# Side-chain replacements in a minibinder against a DUF86 protein

Target, a DUF86 domain-containing protein from Campylobacterota: MYPKDELVKLQSAKNKIDTIYAITKRHGGITNALKDIEGQPAILMLLVAISEQFSKLAKKQSLILTNFNQEDIKGLISVRNYIAHDYDGINLSIIEDDLRENMPKVLETINQILENENLI

Starting binder, 94 residues: SNSEIYRINYFKLEGELEMEDGEIIEIQIHILLIFWEDGKLEVYAFPYDKDDPDTEIYVEVVEVIKDDKDAELHLEIYVDDEVFELEVELDLPH

In silico complex, binder last:
Amino acid sequence: MYPKDELVKLQSAKNKIDTIYAITKRHGGITNALKDIEGQPAILMLLVAISEQFSKLAKKQSLILTNFNQEDIKGLISVRNYIAHDYDGINLSIIEDDLRENMPKVLETINQILENENLI
Amino acid sequence: SNSEIYRINYFKLEGELEMEDGEIIEIQIHILLIFWEDGKLEVYAFPYDKDDPDTEIYVEVVEVIKDDKDAELHLEIYVDDEVFELEVELDLPH
Repeated sequence: MYPKDELVKLQSAKNKIDTIYAITKRHGGITNALKDIEGQPAILMLLVAISEQFSKLAKKQSLILTNFNQEDIKGLISVRNYIAHDYDGINLSIIEDDLRENMPKVLETINQILENENLI
Repeated sequence: SNSEIYRINYFKLEGELEMEDGEIIEIQIHILLIFWEDGKLEVYAFPYDKDDPDTEIYVEVVEVIKDDKDAELHLEIYVDDEVFELEVELDLPH
């Protein structure tokens, strides 16, 4: 069993990831959502919020992170500064690839942990 | 639950924070409101130092008061060891 504060951060991250995919569904797909004047900033800000949850876990050296692919976690943590540096000029192809390739793996791992703890 | 999003509002605010040593930080704050059909409101805020985006600035949304026309947010912004209180009023589109 993991500490409650670590599990709460994963629940928070899961909710934000689920919200991103709700936004993409609302707009008819990831590509369309990232072209939309409301969808793009919403997705970017949710990615920042997700990144902050994982940064907090990493700063405390949380063992819960050993369940994840470490390159995927490193990428997630880095996304906040990427967005902060170049908010108006972000390469949306990088964001799209992350949502298609990396984020589903992260979400699957979160779901497995939360299911094993009987939280979902 | 399978509630749907019916509105997304995005705001970009600019301002200044004065540190205890007198340094002025020009800050930009991005605010996102997500309205769900079940009545849930999600609020996110992302502040950064316009001159040094690598500076870690954190925000806590402490309170949200919303009616049909306005959202009032109480934010706590953390820069190094200092905390700033910010009250923001946002006009919601009709």

The site is mostly helical. The target's Ile23, Pro41, Ala42, Met45, Leu46, Val48 and Ala84 offer nonpolar surface, accompanied by polar side chains such as Arg26, Arg80, His85 and Tyr87. The binder meets it with β-strands and loops.

All structures and binding effects here are computed estimates, still to be confirmed by experiment. Each mutant is built on and compared with the working design, the best binder so far.

## Glutamate in place of Arg7

The binder's Arg7, on the first strand, only grazes the target's Arg26. Glutamate here is predicted to be deleterious. It stays just as marginal and forms no salt bridge, so the contacts do not explain the loss.

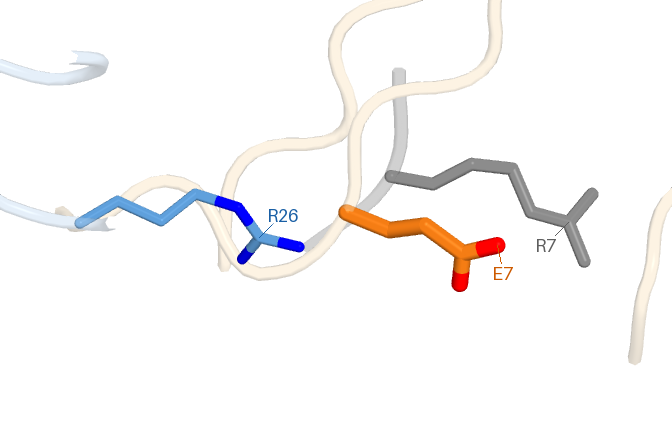
Glutamate in place of Arg7 near the target's Arg26, with the old side chain gray, the new one orange and target residues blue. Dashes in these pictures mark polar contacts in a single prediction; the description keeps to bonds found in a majority of the models.

## Glutamate in place of Tyr6

The binder's neighboring Tyr6 also brushes the target's Arg26. This replacement is predicted to be beneficial, and Glu6 enters the working design. Its contact remains faint. A negative charge near the arginine may help, though that is a weak inference given the result at position 7.

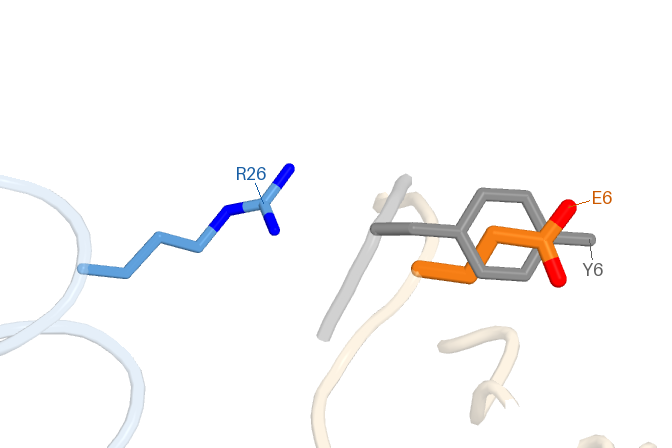
Glutamate in place of Tyr6, beside the target's Arg26.

## Isoleucine in place of His30

On the binder's second strand, His30 rests against the target's Met45 and Tyr87. Isoleucine is predicted to be strongly deleterious. It touches only Met45, and the binder's Tyr10, Phe46 and Tyr48 all shift contacts. A branched side chain may fit poorly where a flat, polar ring sat.

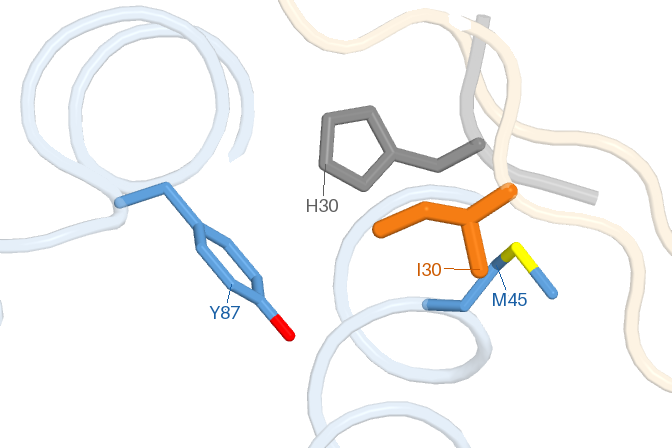
Isoleucine in place of His30, with the target's Met45 and Tyr87.

## Arginine in place of Thr55

The binder's Thr55 lies in a loop, scarcely reaching the target's Arg80. The change is predicted to be beneficial, so the working design takes Arg55. It makes no firmer contact than threonine, leaving the gain unexplained.

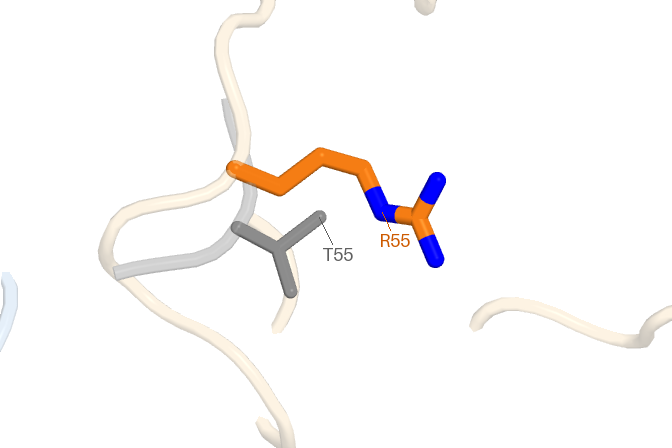
Arginine in place of Thr55, with no target residue close enough to show.

## Isoleucine, methionine and serine in place of His30, Phe46 and Tyr58

The binder's His30 touches the target's Met45 and Tyr87, while Phe46, on the third strand, lies against the target's Val48, Arg80 and Ala84. The binder's Tyr58 has no stable partner.

Together the replacements are predicted to be strongly deleterious. Ile30 keeps both histidine contacts, Met46 touches the target's Met45 and Val48, and Ser58 stays unengaged. Ile30 is a plausible contributor given its effect alone, which suggests that merely touching the same residues is not enough.

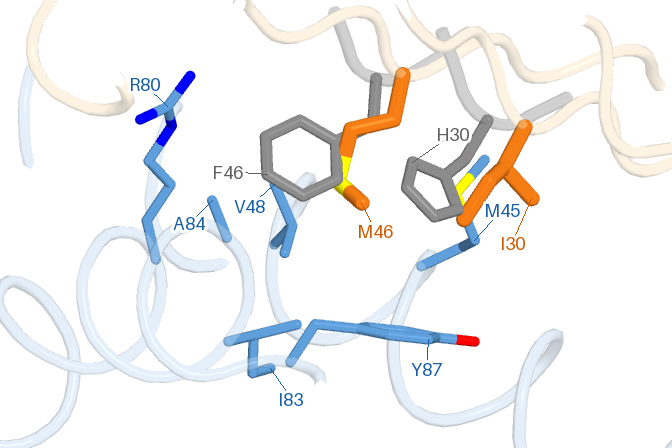
Methionine in place of Phe46 and isoleucine in place of His30, with target residues including Met45, Val48 and Tyr87.

## Glutamate, tyrosine and valine in place of Ile8, Lys12 and Ile31

The binder's Ile8 sits on the target's Ile23 and Ala42. Its Lys12 and Ile31 just reach the target's Asp88 and Met45, respectively.

This mutant is predicted to be deleterious. Glu8 gains a salt bridge to the target's Arg26 and hydrogen bonds to His27 and the Gly39 backbone, but approaches the like-charged Asp36. Tyr12 and Val31 make no steady contact. Repulsion and the cost of burying a charge may outweigh the new bonds, although the three effects cannot be separated.

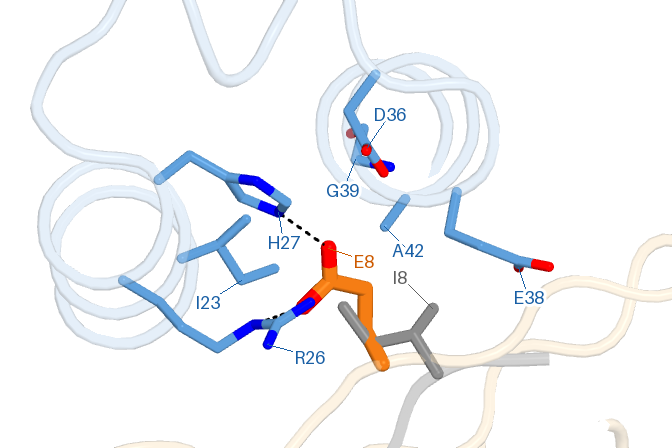
Glutamate in place of Ile8, among target residues including Ile23, Arg26, His27 and Asp36.

## Methionine in place of Phe46

The binder's Phe46 spans the target's Val48, Arg80 and Ala84. On its own, methionine is predicted to be deleterious. It settles against the target's Met45, Val48 and Ala49. In this setting, the flexible chain seems to drift from the Arg80 and Ala84 side that the ring covered.

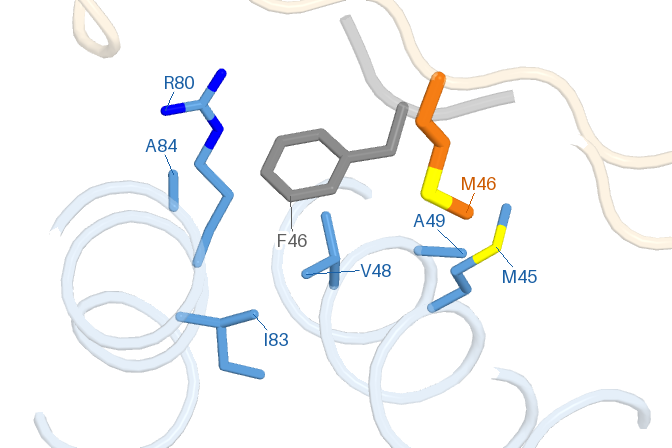
Methionine in place of Phe46, with target residues including Met45, Val48, Ala49, Arg80 and Ala84.

## Aspartate in place of Ile5

The binder's loop residue Ile5 makes a backbone hydrogen bond to the target's Arg26. For aspartate, the effect is predicted to be strongly deleterious. No steady contact survives at this position. Isoleucine probably holds the backbone in place by leaning on the target's Ala22 and Ile23, as in the starting model, and a short charged group is ill suited to that job.

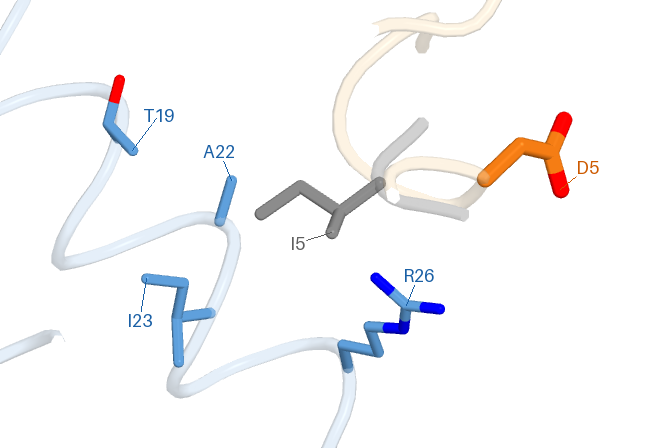
Aspartate in place of Ile5, near the target's Thr19, Ala22, Ile23 and Arg26.

## Phenylalanine in place of Tyr48

The binder's Tyr48, on the third strand, contacts the target's Ala84. Removing its hydroxyl is predicted to be neutral, and the working design keeps tyrosine. Phe48 adds the target's Val48 and Arg80, while the binder's Tyr10 and Leu32 leave the target's Met45. The gains and losses appear to balance.

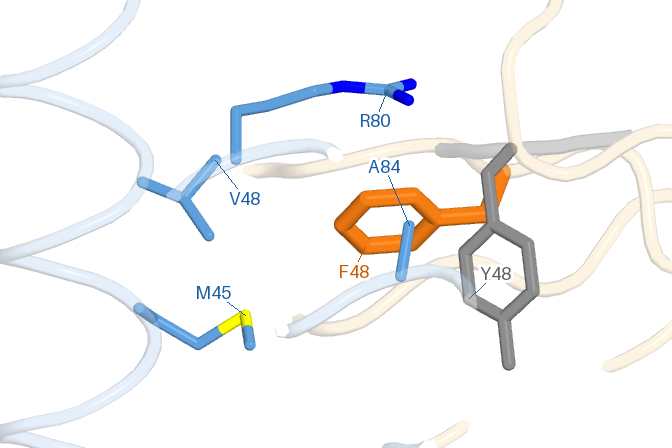
Phenylalanine in place of Tyr48, with the target's Met45, Val48, Arg80 and Ala84.

## Glutamine in place of His30

The binder's His30 lies against the target's Met45 and Tyr87. Glutamine, polar like histidine, is predicted to be strongly deleterious. It retains only Met45, and the binder's Phe46 slips off the target's Arg80 and Ala84. Polarity alone seems insufficient, which points to the shape of the ring.

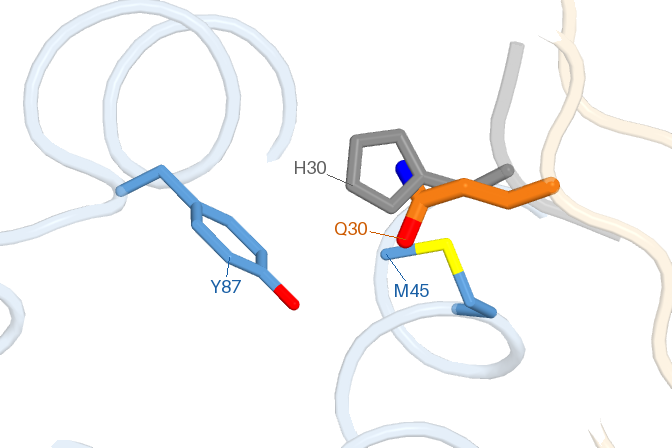
Glutamine in place of His30, with the target's Met45 and Tyr87.

## Phenylalanine in place of Tyr10

On the binder's first strand, Tyr10 covers the target's Pro41, Met45 and Tyr87 and hydrogen-bonds to the last. The replacement is predicted to be neutral and is not carried forward. Phe10 keeps Pro41 and Met45, and the backbone of the binder's Pro47 gains a bond to the target's Arg80. The bond to Tyr87 therefore looks dispensable.

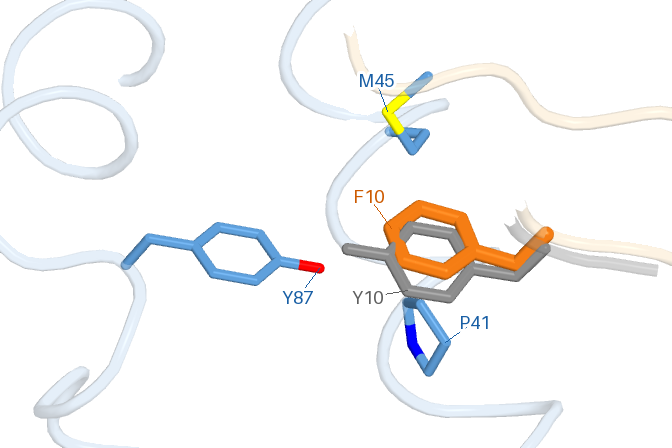
Phenylalanine in place of Tyr10, with the target's Pro41, Met45 and Tyr87.

## Asparagine in place of Asp54

The binder's loop residue Asp54 hydrogen-bonds to the target's Asn81 and His85 and nestles against the latter. Trading the acid for an amide is predicted to be deleterious. Asn54 loses both bonds and only skims Asn81. The site likely prefers a carboxylate, whose two oxygens both accept hydrogen bonds.

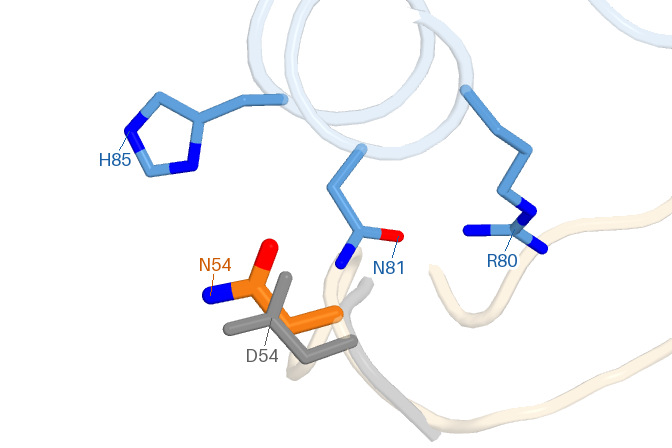
Asparagine in place of Asp54, with the target's Arg80, Asn81 and His85.

## Leucine, valine and leucine in place of His30, Tyr44 and Ile57

The binder's His30 meets the target's Met45 and Tyr87, and its third-strand Tyr44 reaches the target's Lys16, Leu46 and Ala49. The binder's Ile57 has no steady contact.

The combination is predicted to be deleterious. Leu30 keeps both partners, Val44 touches only the target's Met45, and Leu57 grazes the target's Glu52 and Arg80. Losing the histidine ring or the reach of tyrosine could each contribute.

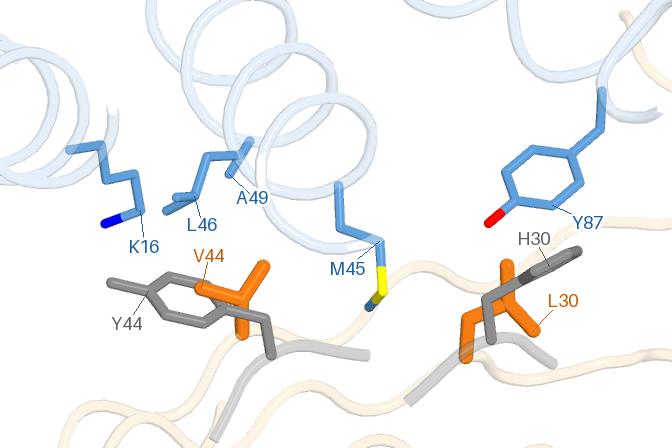
Valine in place of Tyr44 and leucine in place of His30, with the target's Lys16, Met45, Leu46, Ala49 and Tyr87.

## Phenylalanine in place of Leu32

The binder's Leu32, on the second strand, fits against the target's Ala42 and Met45. Enlarging it is predicted to be strongly deleterious. The complex can no longer be modelled reliably, perhaps because a rigid ring needs more room than the helix leaves.

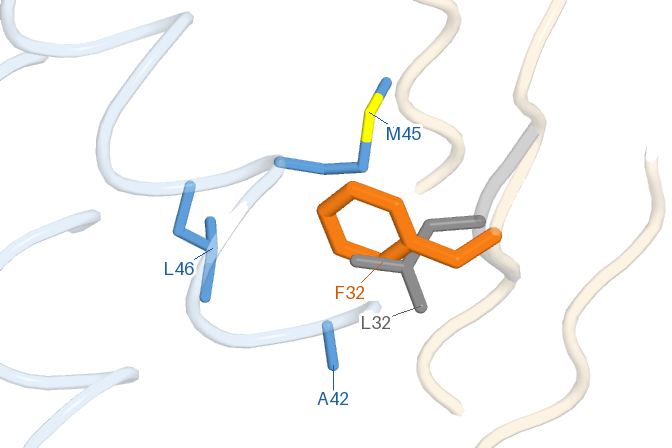
Phenylalanine in place of Leu32, with the target's Ala42, Met45 and Leu46.

## Valine, proline and arginine in place of Glu42, Tyr44 and Ala45

Of these third-strand binder residues, Tyr44 contacts the target's Lys16, Leu46 and Ala49, Ala45 brushes the target's Met45, and Glu42 has no stable partner. The mutant is predicted to be strongly deleterious, and no dependable binding arrangement emerges. Proline lacks a backbone NH and could disrupt the sheet, but its effect is not isolated.

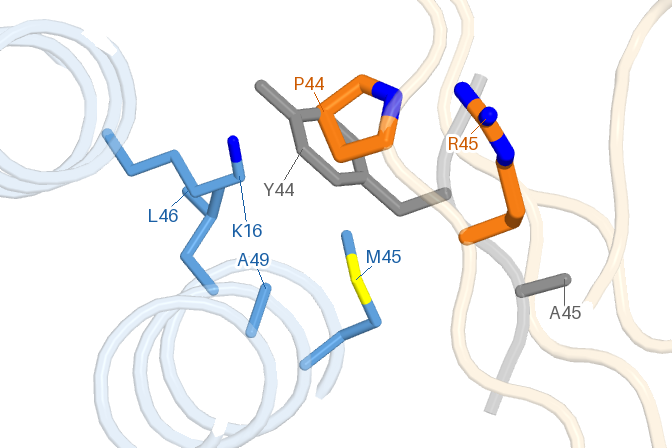
Proline in place of Tyr44 and arginine in place of Ala45, with the target's Lys16, Met45, Leu46 and Ala49.

## Threonine, methionine and glutamine in place of Ile5, Tyr10 and Tyr48

The binder's Ile5 bonds through its backbone to the target's Arg26. Its Tyr10 covers the target's Pro41, Met45 and Tyr87, and its Tyr48 touches the target's Ala84. Changing all three is predicted to be strongly deleterious. The binder's placement becomes uncertain, possibly because several separate anchors weaken at once.

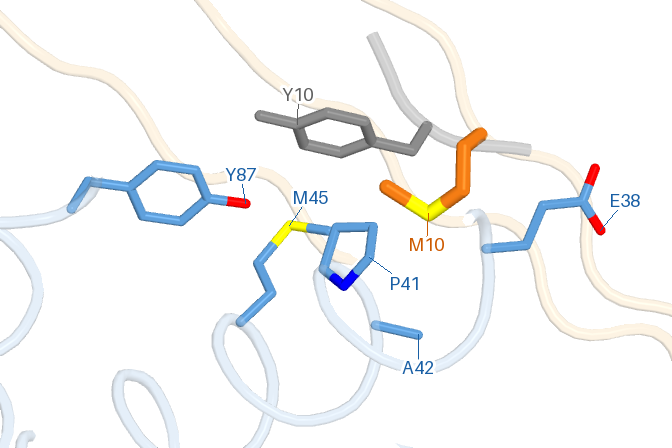
Methionine in place of Tyr10, with target residues including Pro41, Met45 and Tyr87.

## Valine, methionine and valine in place of Tyr10, Phe46 and Pro47

The binder's Tyr10 lies on the target's Pro41, Met45 and Tyr87, and its Phe46 on the target's Val48, Arg80 and Ala84. The binder's Pro47 hardly reaches that arginine.

This set is predicted to be beneficial, and all three join the working design. Val10 keeps only Pro41, Met46 contacts the target's Val48, Ile83 and Ala84, and the Val47 backbone hydrogen-bonds to Arg80. The binder's Lys12 also gains a salt bridge to the target's Asp88. Since Met46 alone is unfavorable, its companions may let the strand seat differently, but no single replacement can take the credit.

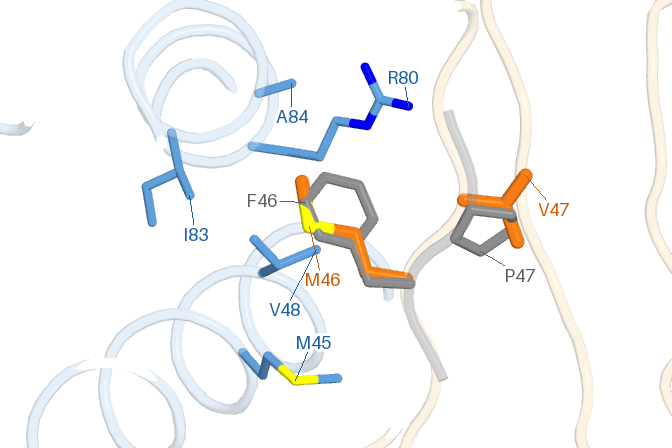
Methionine in place of Phe46 and valine in place of Pro47, with the target's Met45, Val48, Arg80, Ile83 and Ala84.

## Aspartate, phenylalanine and glutamate in place of Trp36, Ala45 and Pro53

The binder's Trp36 rests on the target's Thr19, and its Ala45 skims the target's Met45. Its loop residue Pro53 touches the target's Ala84 and His85, with a backbone bond to Arg80.

The trio is predicted to be strongly deleterious. Glu53 preserves the proline's contacts and Phe45 remains marginal, but Asp36 loses hold of the target and the binder's Lys12 loses its salt bridge. Removing the large tryptophan ring is one possible cause, untested alone.

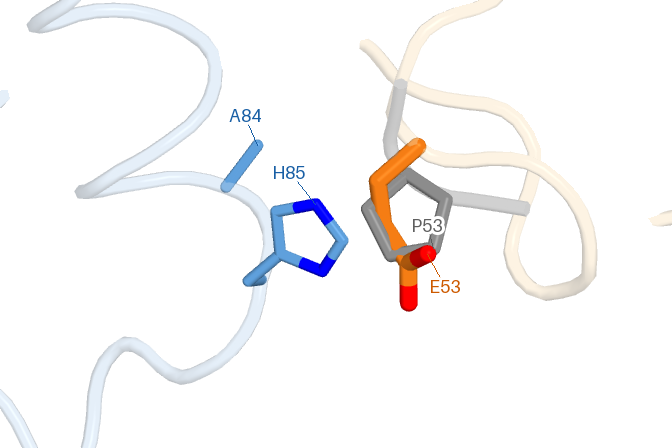
Glutamate in place of Pro53, with the target's Ala84 and His85.

## The resulting design

The best design overall carries Glu6, Val10, Met46, Val47 and Arg55. It is predicted to bind far better than the starting binder, with a confidently modelled interface.

Final sequence: SNSEIERINVFKLEGELEMEDGEIIEIQIHILLIFWEDGKLEVYAMVYDKDDPDREIYVEVVEVIKDDKDAELHLEIYVDDEVFELEVELDLPH

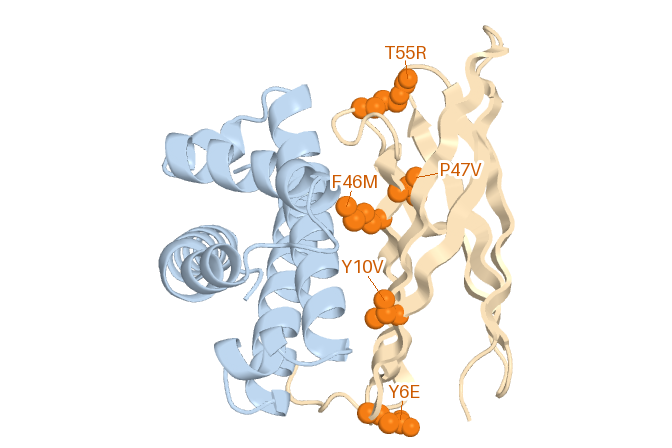
The final complex, with the target pale blue, the binder pale orange and side chains that differ from the start as orange spheres.

## What this target wants from a binder

The predictions favor closely fitted packing around the target's Met45, with histidine at binder position 30 and leucine at 32. Nonpolar Ile5 and Ile8 cover the target's Ile23, and the binder's Trp36 and Tyr44 reach the target's Thr19 and Lys16, though only Ile5 of these four is tested alone. At binder position 48, tyrosine and phenylalanine serve equally. Methionine at 46 is favored only in the company of Val10 and Val47.

Among polar contacts, the models favor a carboxylate at binder position 54 for the target's Asn81 and His85. The final model also has backbone bonds to the target's Arg26 and Arg80, and salt bridges from the binder's Lys12, Glu56 and Glu60 to the target's Asp88, Lys59 and Lys56, respectively. The binder's Glu6 and Arg55 are favored without a clear side-chain contact to explain it.

The predictions argue against acids at binder positions 5 and 7, extra bulk at 32, and loss of the ring at 30 or the charge at 54. They also caution against acids at 8 and 36 and proline at 44, each seen only in combination.